# Fitting a minibinder to a Campylobacter ABC transporter subunit

The site on this peptide ABC transporter ATP-binding protein, from Campylobacter sputorum, mixes greasy side chains with arginines and polar amides. A binder has to cover the nonpolar surface without leaving buried polar groups short of partners. Here a 66-residue minibinder with two helices joined by a loop was changed round by round, always starting from the running best. All structures and binding effects below were computed, not measured.

Target sequence: MSRLKVVNLHKNYLIKRHILEHYEKLEILKDINFEIKSGEDLAILGSSGSGKSTLARMLCMLEICDKGEIYLDDINITNLKFNEQRKLRSHIQYVFQNTHLSLNPKRSIMQLFKDVYLNFNIKFDKSDLLKILENLGLKEDILDKKPYEISGGMSARIALARALIVKPKFLILDEITSGLDFLNQKKLLILLKELKKNYNISYILITHNLEVAKFLCKNALILENGEVVYNGTFEDAKQNKYYAKFQKAIKK

Starting binder: NEKTEIISFLEESLEILDVMLMGVMFSGSDDDDEDASQYQQLFKARDQIRELLAFLQKEFEEEDEE

Predicted complex (target, then binder):
């Protein structure tokens, strides 16, 4: 049932005139097309500056496009007004690369979780919360801690726990393994794969790391200079020159 | 170096603004007009900082080439 579809999506920035006499158009995204159905997971790959993060912000309704459409379950969500966007917020959740920035340092972890229940009008259910923590390998004692008392690996899991409370259809994971050491990265990836057994969520993984992408997702969307240069499975990608180039870059 | 510090500061500000925008969008109660106004102000501020960053990056590159 759930579907996220992107049709002919464009994004430009206008750079101020040099000497106040002209604008220069900077093309960020150029004719982006793809879709994700419920149960599918998609990796969006590309180098720094490829447009990945801009695309992620548009999927979360945090960026305005210049052309094209975005559909959630056949509802056109392109450039909705703020209050309309908020009515859809439980369907799409976003986990930032720097997860500590998303945690209010003055509130305990329990207070942060209770805020989600309150803000989404979900009756607080401690047993539900404890189950979510268990699924994320988090002990109950973290609930009394402040954000400054938790590690980067725990911070990512706490951000995931907050998102899972609302049971989203799509979860955007923005470079969530960046900044983690290898062991914690591996633990998080295994955990994300196991979460699929308990939750009906489609992952949209933004990453530059091919091995992370292949571990979590069957499908790939490869961006270069704001363009889709590949859209398909990783299995079929072996014949694509940008995939081969990307693969060679990671072997260094 | 002062140019590198300015660029880094603006980049960090954009990250914080994205987090604040997400905070307003994905938390708080529905139909809060104050939240809508705060969102619009944050959105505009982010766009203005993004434009400034792009402008300064271009200006600093041109100075280094001279």
């Amino acid at each position: 049932m759930s579907r996220l579809k992107v049709v002919n999506l464009h994004k430009n920035y206008l750079i101020k005139r040099h000497i106040l006499e002209h604008y220069e158009k900077l093309e960020i995204l150029k004719d982006i097309n793809f879709e994700i159905k419920s149960g599918e997971d998609l990796a969006i790959l590309g180098s720094s500056g490829s447009g990945k993060s801009t695309l992620a912000r548009m999927l979360c309704m945090l960026e305005i496009c210049d052309k094209g459409e975005i559909y959630l379950d056949d509802i056109n969500i392109t450039n909705l007004k703020f209050n309309e966007q908020r009515k859809l917020r439980s369907h799409i959740q976003y986990v930032f690369q720097n997860t500590h920035l998303s945690l209010n340092p003055k509130r305990s972890i329990m207070q942060l979780f209770k805020d989600v229940y309150l803000n989404f009008n979900i009756k607080f259910d401690k047993s539900d919360l404890l189950k979510i923590l268990e699924n994320l390998g988090l002990k109950e004692d973290i609930l009394d801690k402040k954000p400054y008392e938790i590690s980067g690996g725990m911070s990512a899991r706490i951000a995931l726990a907050r998102a899972l409370i609302v049971k989203p259809k799509f979860l955007i994971l923005d470079e969530i393994t960046s900044g983690l050491d290898f062991l914690n990265q591996k633990k998080l990836l295994i955990l994300l794969k196991e979460l699929k057994k308990n939750y009906n969520i489609s992952y949209i993984l933004i990453t530059h790391n091919l091995e992370v992408a292949k571990f979590l997702c069957k499908n790939a969307l490869i961006l270069e200079n704001g363009e889709v240069v590949y859209n398909g499975t990783f299995e079929d990608a072996k014949q694509n020159k940008y995939y081969a180039k990307f693969q060679k870059a990671i072997k260094k | 170096n002062e140019k590198t510090e300015i660029i880094s500061f603006l980049e960090e500000s954009l990250e914080i603004l994205d987090v604040m925008l997400m905070g307003v969008m994905f938390s708080g109660s529905d139909d809060d007009d104050e939240d809508a106004s705060q969102y619009q102000q944050l959105f505009k501020a982010r766009d203005q900082i993004r434009e400034l960053l792009a402008f300064l990056q271009k200006e600093f590159e041109e100075e280094d080439e001279e």

## Round 1: L21N+S27I

Binder Leu21, in helix 1, grazed target Leu62, while Ser27 in the loop made a backbone hydrogen bond to target Arg86. L21N+S27I was predicted to make binding weaker and was dropped. No reliable pose emerged, so neither change could be singled out.

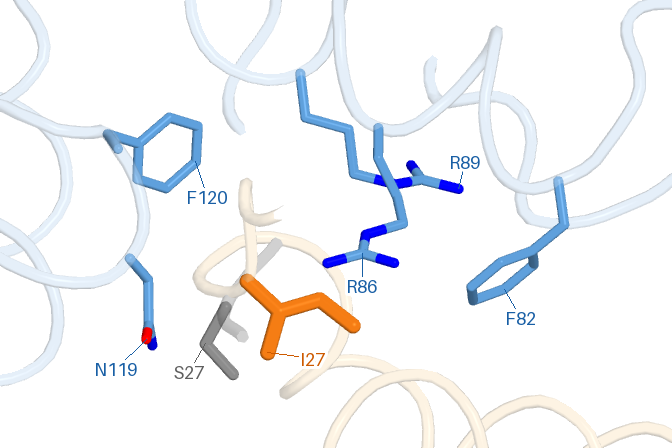
S27I near target Phe82, Arg86 and Arg89, with the old side chain gray, the new one orange and target residues blue. These views use one predicted model apiece and draw its polar contacts as dashes; some don't hold up in repeat predictions, and the text doesn't count them.

## Round 2: G28S+D33F

The backbone of binder Gly28 hydrogen-bonded to target Arg86 and Arg89, whereas Asp33 in helix 2 had no consistent partner. The variant likely bound far more loosely than the running best and was discarded. Its placement was uncertain, though an altered loop shape or an exposed aromatic ring could have contributed.

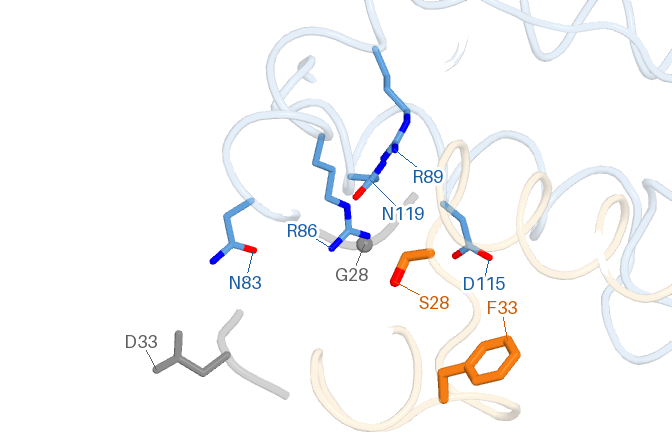
G28S+D33F near target Asn83, Arg86 and Arg89.

## Round 3: V19L+D32N

Binder Val19, in helix 1, nestled against target Phe96, Leu101 and Ser102, and Asp32 in helix 2 brushed target Arg86. Carrying V19L+D32N, the modelled complex appeared less stable, and the pair was rejected. Without a trustworthy pose, crowding by the longer leucine remained only a guess.

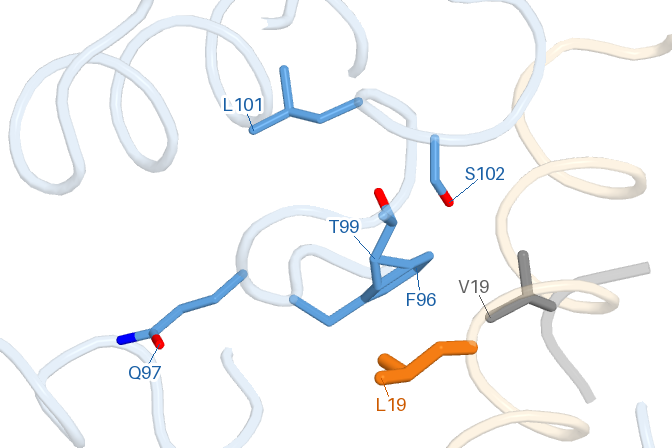
V19L beside target Phe96, Leu101 and Ser102.

## Round 4: D33Q+R46Q

Binder Asp33 lacked a steady contact. Arg46, in helix 2, formed a salt bridge with target Glu63 and a hydrogen bond to the Leu62 backbone, despite the like charge of target Arg57 nearby. The pair weakened predicted binding and was not kept. The pose was unresolved, but neutral glutamine cannot form that salt bridge, a plausible cost.

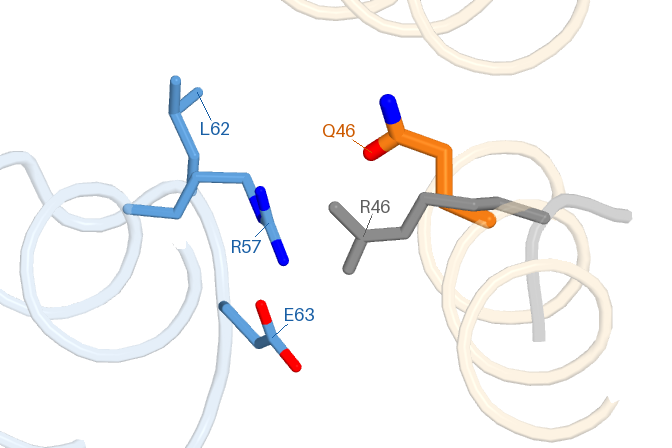
R46Q beside target Arg57, Leu62 and Glu63.

## Round 5: D18N+S27P

Binder Asp18, in helix 1, paired with target Arg57, and the Ser27 backbone bonded to target Arg86. Predicted affinity was on par with the running best, which stayed. The binder shifted, setting Asn18 against target Leu62 and Phe96, and Pro27 against target Leu118. Binder Glu12 and Glu15 gained contacts while Val24 and Met25 left target Phe82, so gains and losses may have cancelled.

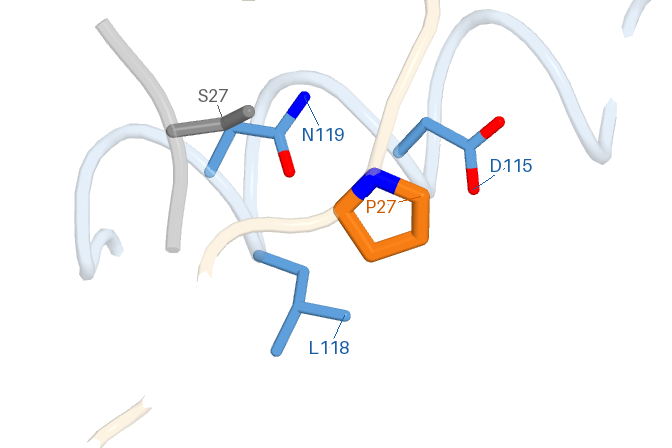
S27P near target Asp115, Leu118 and Asn119, with the old binder laid onto the new pose.

## Round 6: D35Q

Binder Asp35, in helix 2, lay against target Phe82 and Arg86, forming a salt bridge with the latter. With D35Q, the computed complex appeared less stable, so aspartate stayed. No dependable pose showed why; glutamine may have surrendered the charge pair without offering anything in return.

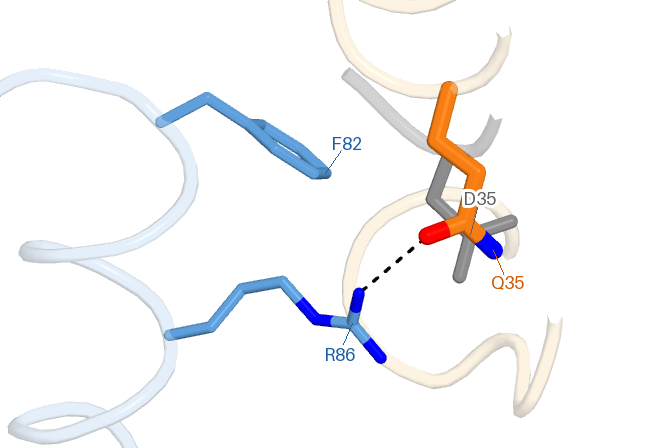
D35Q beside target Phe82 and Arg86.

## Round 7: F26Q

Binder Phe26, at the end of helix 1, rested on target Arg89. F26Q was predicted to make binding much stronger and became the running best. Gln26 still lay against Arg89, added a backbone hydrogen bond to it, hydrogen-bonded to target Gln93 and touched Phe120. Elsewhere, binder Ile16 reached target Leu101, and binder Asp32 engaged target Asn83 and Arg86. The amide probably suited this partly polar spot because it could pack and also form hydrogen bonds that a phenyl ring cannot.

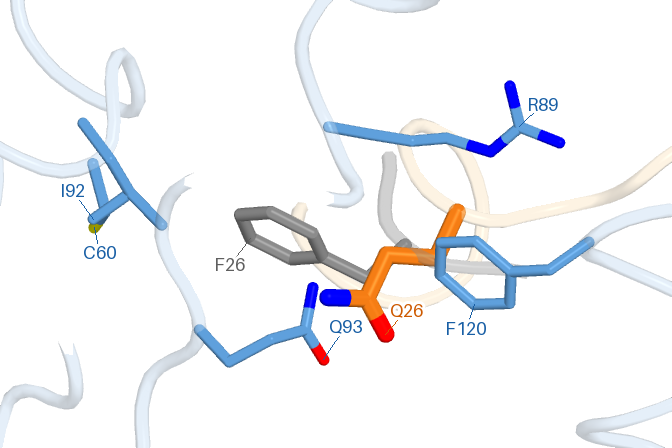
F26Q among target Arg89, Gln93 and Phe120.

## Round 8: M25V

Binder Met25, in helix 1, packed against target Phe82, Gln85 and Arg86, with a backbone hydrogen bond to Arg86. The M25V binder was likely far looser than the running best and was abandoned. It had no convincing pose. Short, β-branched valine presumably lacked methionine's flexible reach, and it is also less comfortable in a helix.

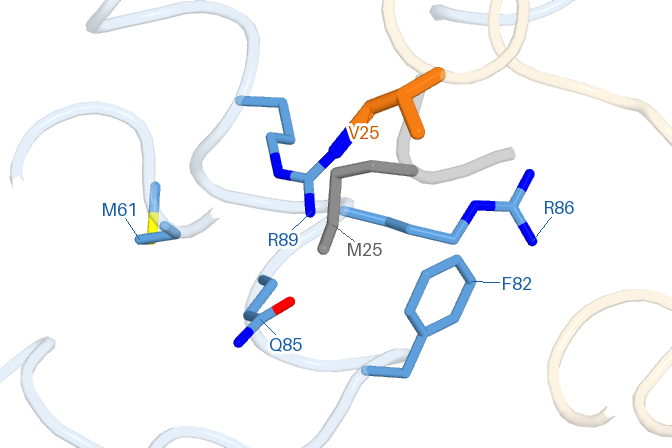
M25V near target Phe82, Gln85 and Arg86.

## Round 9: M22F+A54L

Binder Met22, in helix 1, sat among target Cys60, Leu62, Tyr94 and Phe96, while Ala54 in helix 2 touched target Ile15. Carrying both changes, the modelled complex appeared more stable and became the running best. Phe22 kept those neighbors and added target Gln93, and Leu54 settled on target Tyr13 and Leu26. Binder Tyr39 gained a hydrogen bond to target Gln85, though Gln26 and Asp32 lost some packing. The larger side chains probably buried more nonpolar surface, but their shares could not be separated.

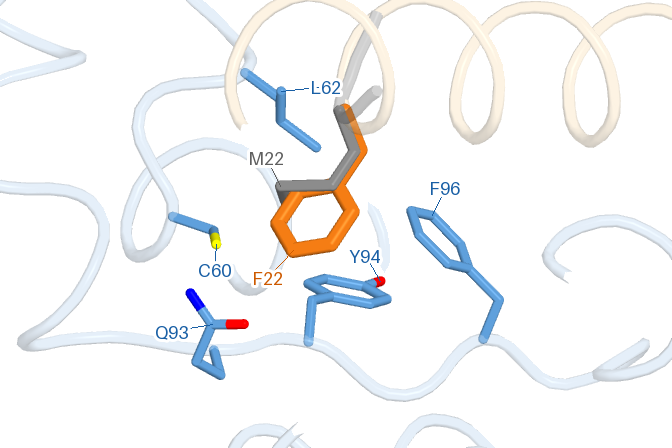
M22F among target Cys60, Leu62, Tyr94 and Phe96.

## Round 10: D35E+R46Q

Binder Asp35 and Arg46 formed salt bridges with target Arg86 and Glu63, respectively. D35E+R46Q made predicted binding far weaker and was discarded. No credible pose was found. Glutamate preserved the charge but lengthened its reach, and glutamine again removed the positive charge at 46; either could have mattered.

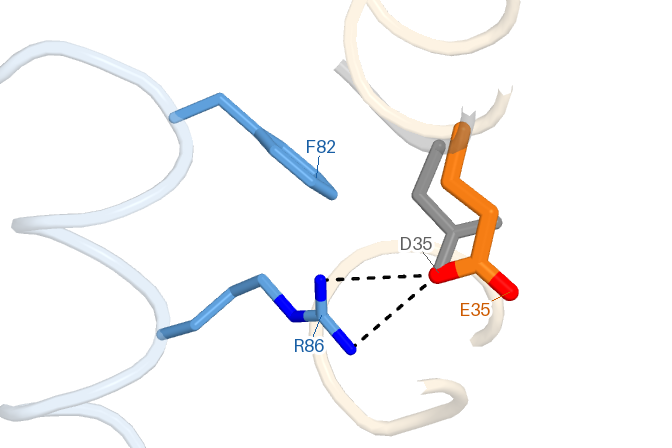
D35E beside target Phe82 and Arg86.

## Round 11: F22H+D35W

Binder Phe22 occupied the patch around target Tyr94 and Phe96, and Asp35 paired with target Arg86. The variant likely bound about as tightly as the running best, which was retained. His22 kept target Leu62, Tyr94 and Phe96, while Trp35 only skimmed Phe82. New backbone hydrogen bonds from binder Met25 and Gly28 to target Arg89, and from Gly28 to Arg86, may have compensated. The Asp35 salt bridge thus seemed dispensable in this combination.

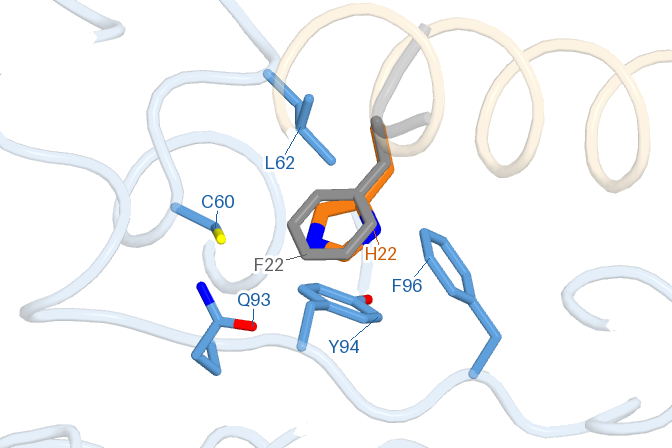
F22H among target Leu62, Tyr94 and Phe96.

## Round 12: G28N+R50K

Binder Gly28 now only grazed target Arg86, Arg89 and Asn119. Arg50, in helix 2, leaned on target Tyr13 near Arg57. With G28N+R50K, the computed complex appeared as stable as the running best and did not replace it. Asn28 packed against target Asn119 and hydrogen-bonded to Asn121, while Lys50 kept Tyr13. Either both changes were minor or they offset each other.

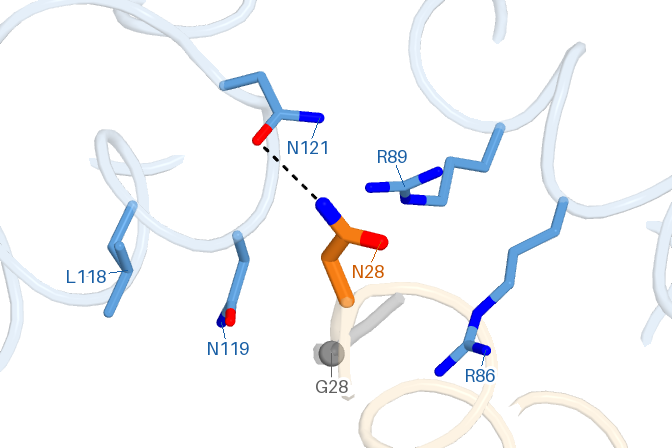
G28N near target Leu118, Asn119 and Asn121.

## Round 13: R46E+K58M

Binder Arg46 held target Glu63 and the Leu62 backbone, while Lys58 in helix 2 faced the like charge of target Arg17. The pair was predicted to weaken binding and was dropped. Met58 packed against target Ile15 and Arg17, but Glu46 made only glancing contact with target Arg57 and Leu62. Losing both polar links at 46 probably outweighed the new packing.

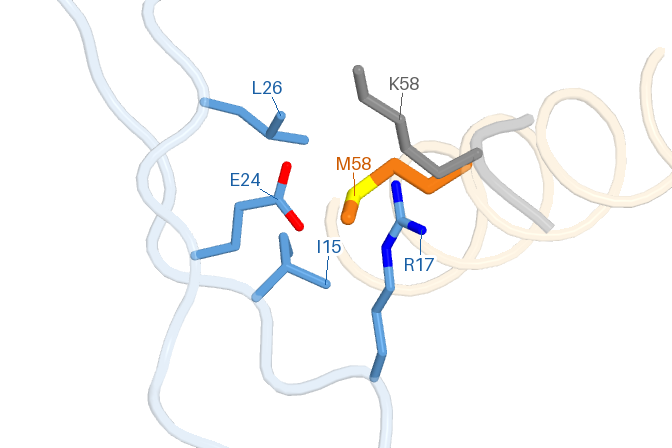
K58M near target Ile15 and Arg17.

## Round 14: L54H+E62L

In helix 2, binder Leu54 touched target Tyr13 and Leu26, and Glu62 formed a salt bridge with target Arg17. Expected affinity matched the running best, so neither change was adopted. His54 covered Tyr13, Ile15 and Leu26, and the binder's new Leu62 lay along Arg17. Packing may have stood in for the lost charge pair.

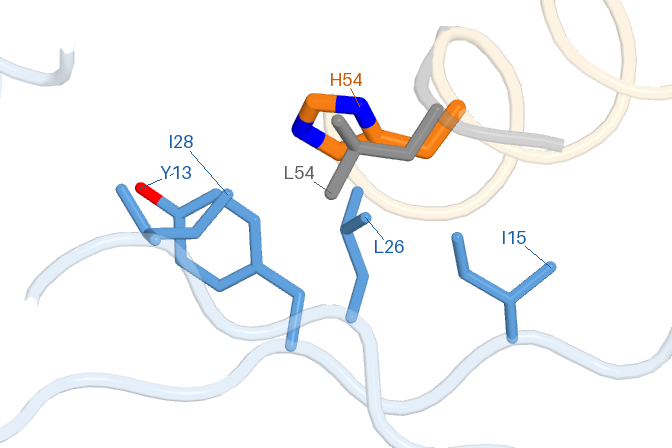
L54H beside target Tyr13, Ile15 and Leu26.

## Round 15: D18N+G28N

Binder Asp18 packed against target Arg57 and paired with its charge, while Gly28 made only slight contacts. Carrying D18N+G28N, the modelled complex appeared more stable and became the running best. Asn18 stayed against Arg57 without the salt bridge. Asn28 packed against target Asn119, made a backbone hydrogen bond to it and also bonded to Asn121. Binder Glu51 reached target Leu14, while binder Glu15 and Tyr39 lost contacts. The loop's new bonds plausibly helped, but both changes had appeared in earlier ties with other partners, so the credit belonged to the pair.

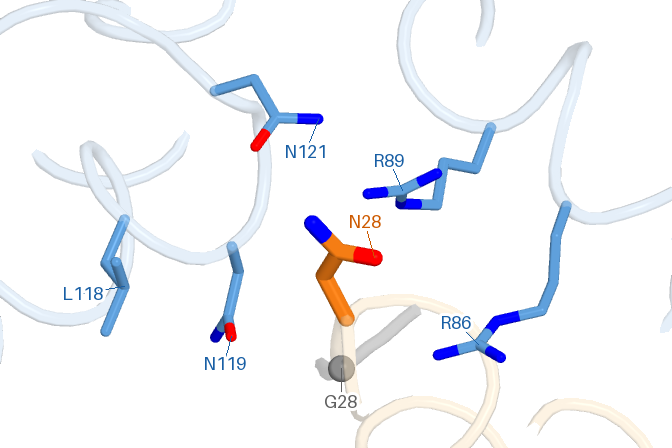
G28N beside target Asn119 and Asn121.

## Round 16: M25F+R50K

Binder Met25 lay on target Phe82, Gln85 and Arg86, and Arg50 touched target Tyr13 while pairing with Glu63. The variant was likely looser than the running best and was rejected. Phe25 additionally reached target Met61, Leu62 and Arg89, but binder Val24 lost target Phe82, and Lys50 kept only Tyr13. The rigid ring or the missing salt bridge may have cost more than the broader contact returned.

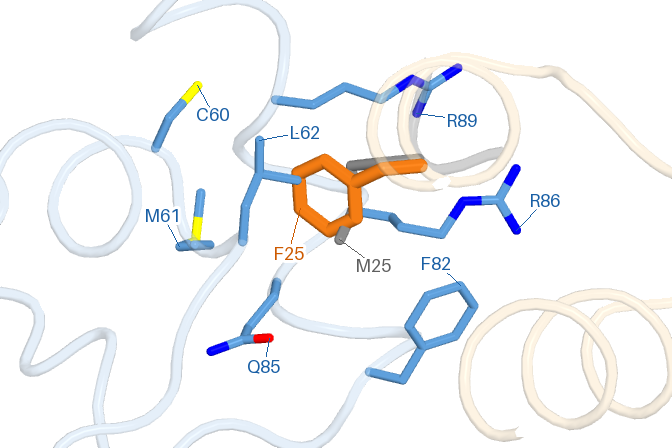
M25F among target Met61, Phe82, Gln85 and Arg86.

## Round 17: D32E+K58I

Binder Asp32 touched target Asn83 and paired with Arg86, while Lys58 lay against target Arg17. D32E+K58I made predicted binding no different and was not kept. Glu32 hardly reached its partners, and binder Glu62 lost its salt bridge to Arg17. Ile58 packed against Arg17 without repulsion, and binder Phe55 met target His18 and Ile19, perhaps balancing those losses.

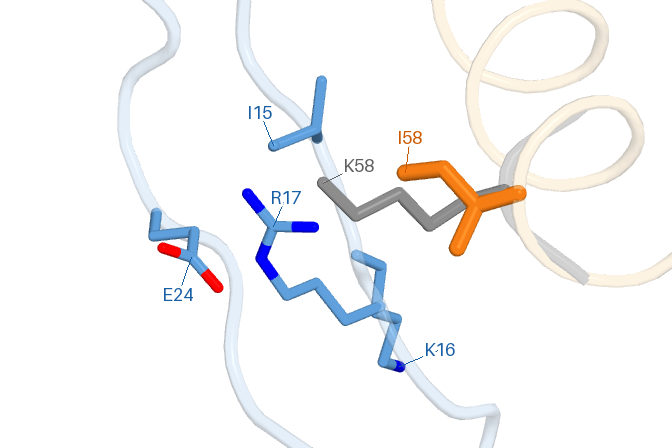
K58I near target Ile15, Lys16 and Arg17.

## The resulting design

The overall best came from round 15 and carried D18N+M22F+F26Q+G28N+A54L. It was predicted to bind far better than the start, with a confidently modelled interface.

Final binder: NEKTEIISFLEESLEILNVMLFGVMQSNSDDDDEDASQYQQLFKARDQIRELLLFLQKEFEEEDEE

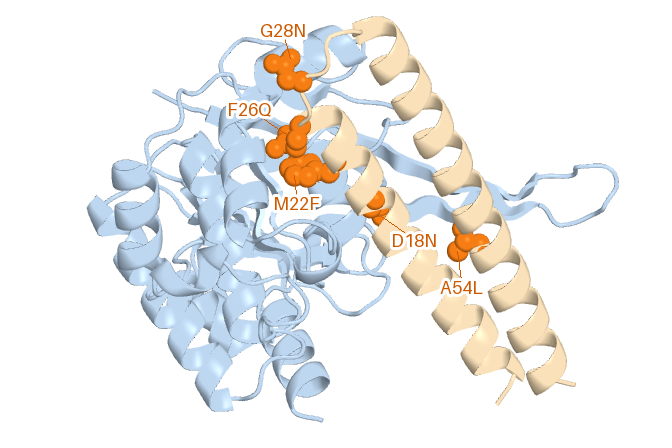
The final complex, with the target pale blue, the binder pale orange and side chains that differ from the start as orange spheres.

## What this target wants

The predictions favored a nonpolar face on binder helix 1: Val19 against target Phe96 and Leu101, an aromatic ring at 22 beside target Tyr94, and flexible Met25 on target Phe82. In helix 2, Tyr39 and Phe43 extended the packing, though neither was varied, and leucine or histidine at 54 covered target Tyr13.

Amides were favored at the polar margins. Gln26, bonding to target Gln93, gave the clearest single gain, while Asn28 beside target Asn119 and Asn121 helped in combination with Asn18.

The predictions also favored keeping binder Arg46 opposite target Glu63, since every variant replacing it lost ground, although each carried a second change. Aspartates at 32 and 35 suited target Arg86 without being indispensable. Valine at 25 and glutamine at 35 were the clearest things to avoid, and extra contacts alone did not guarantee tighter predicted binding.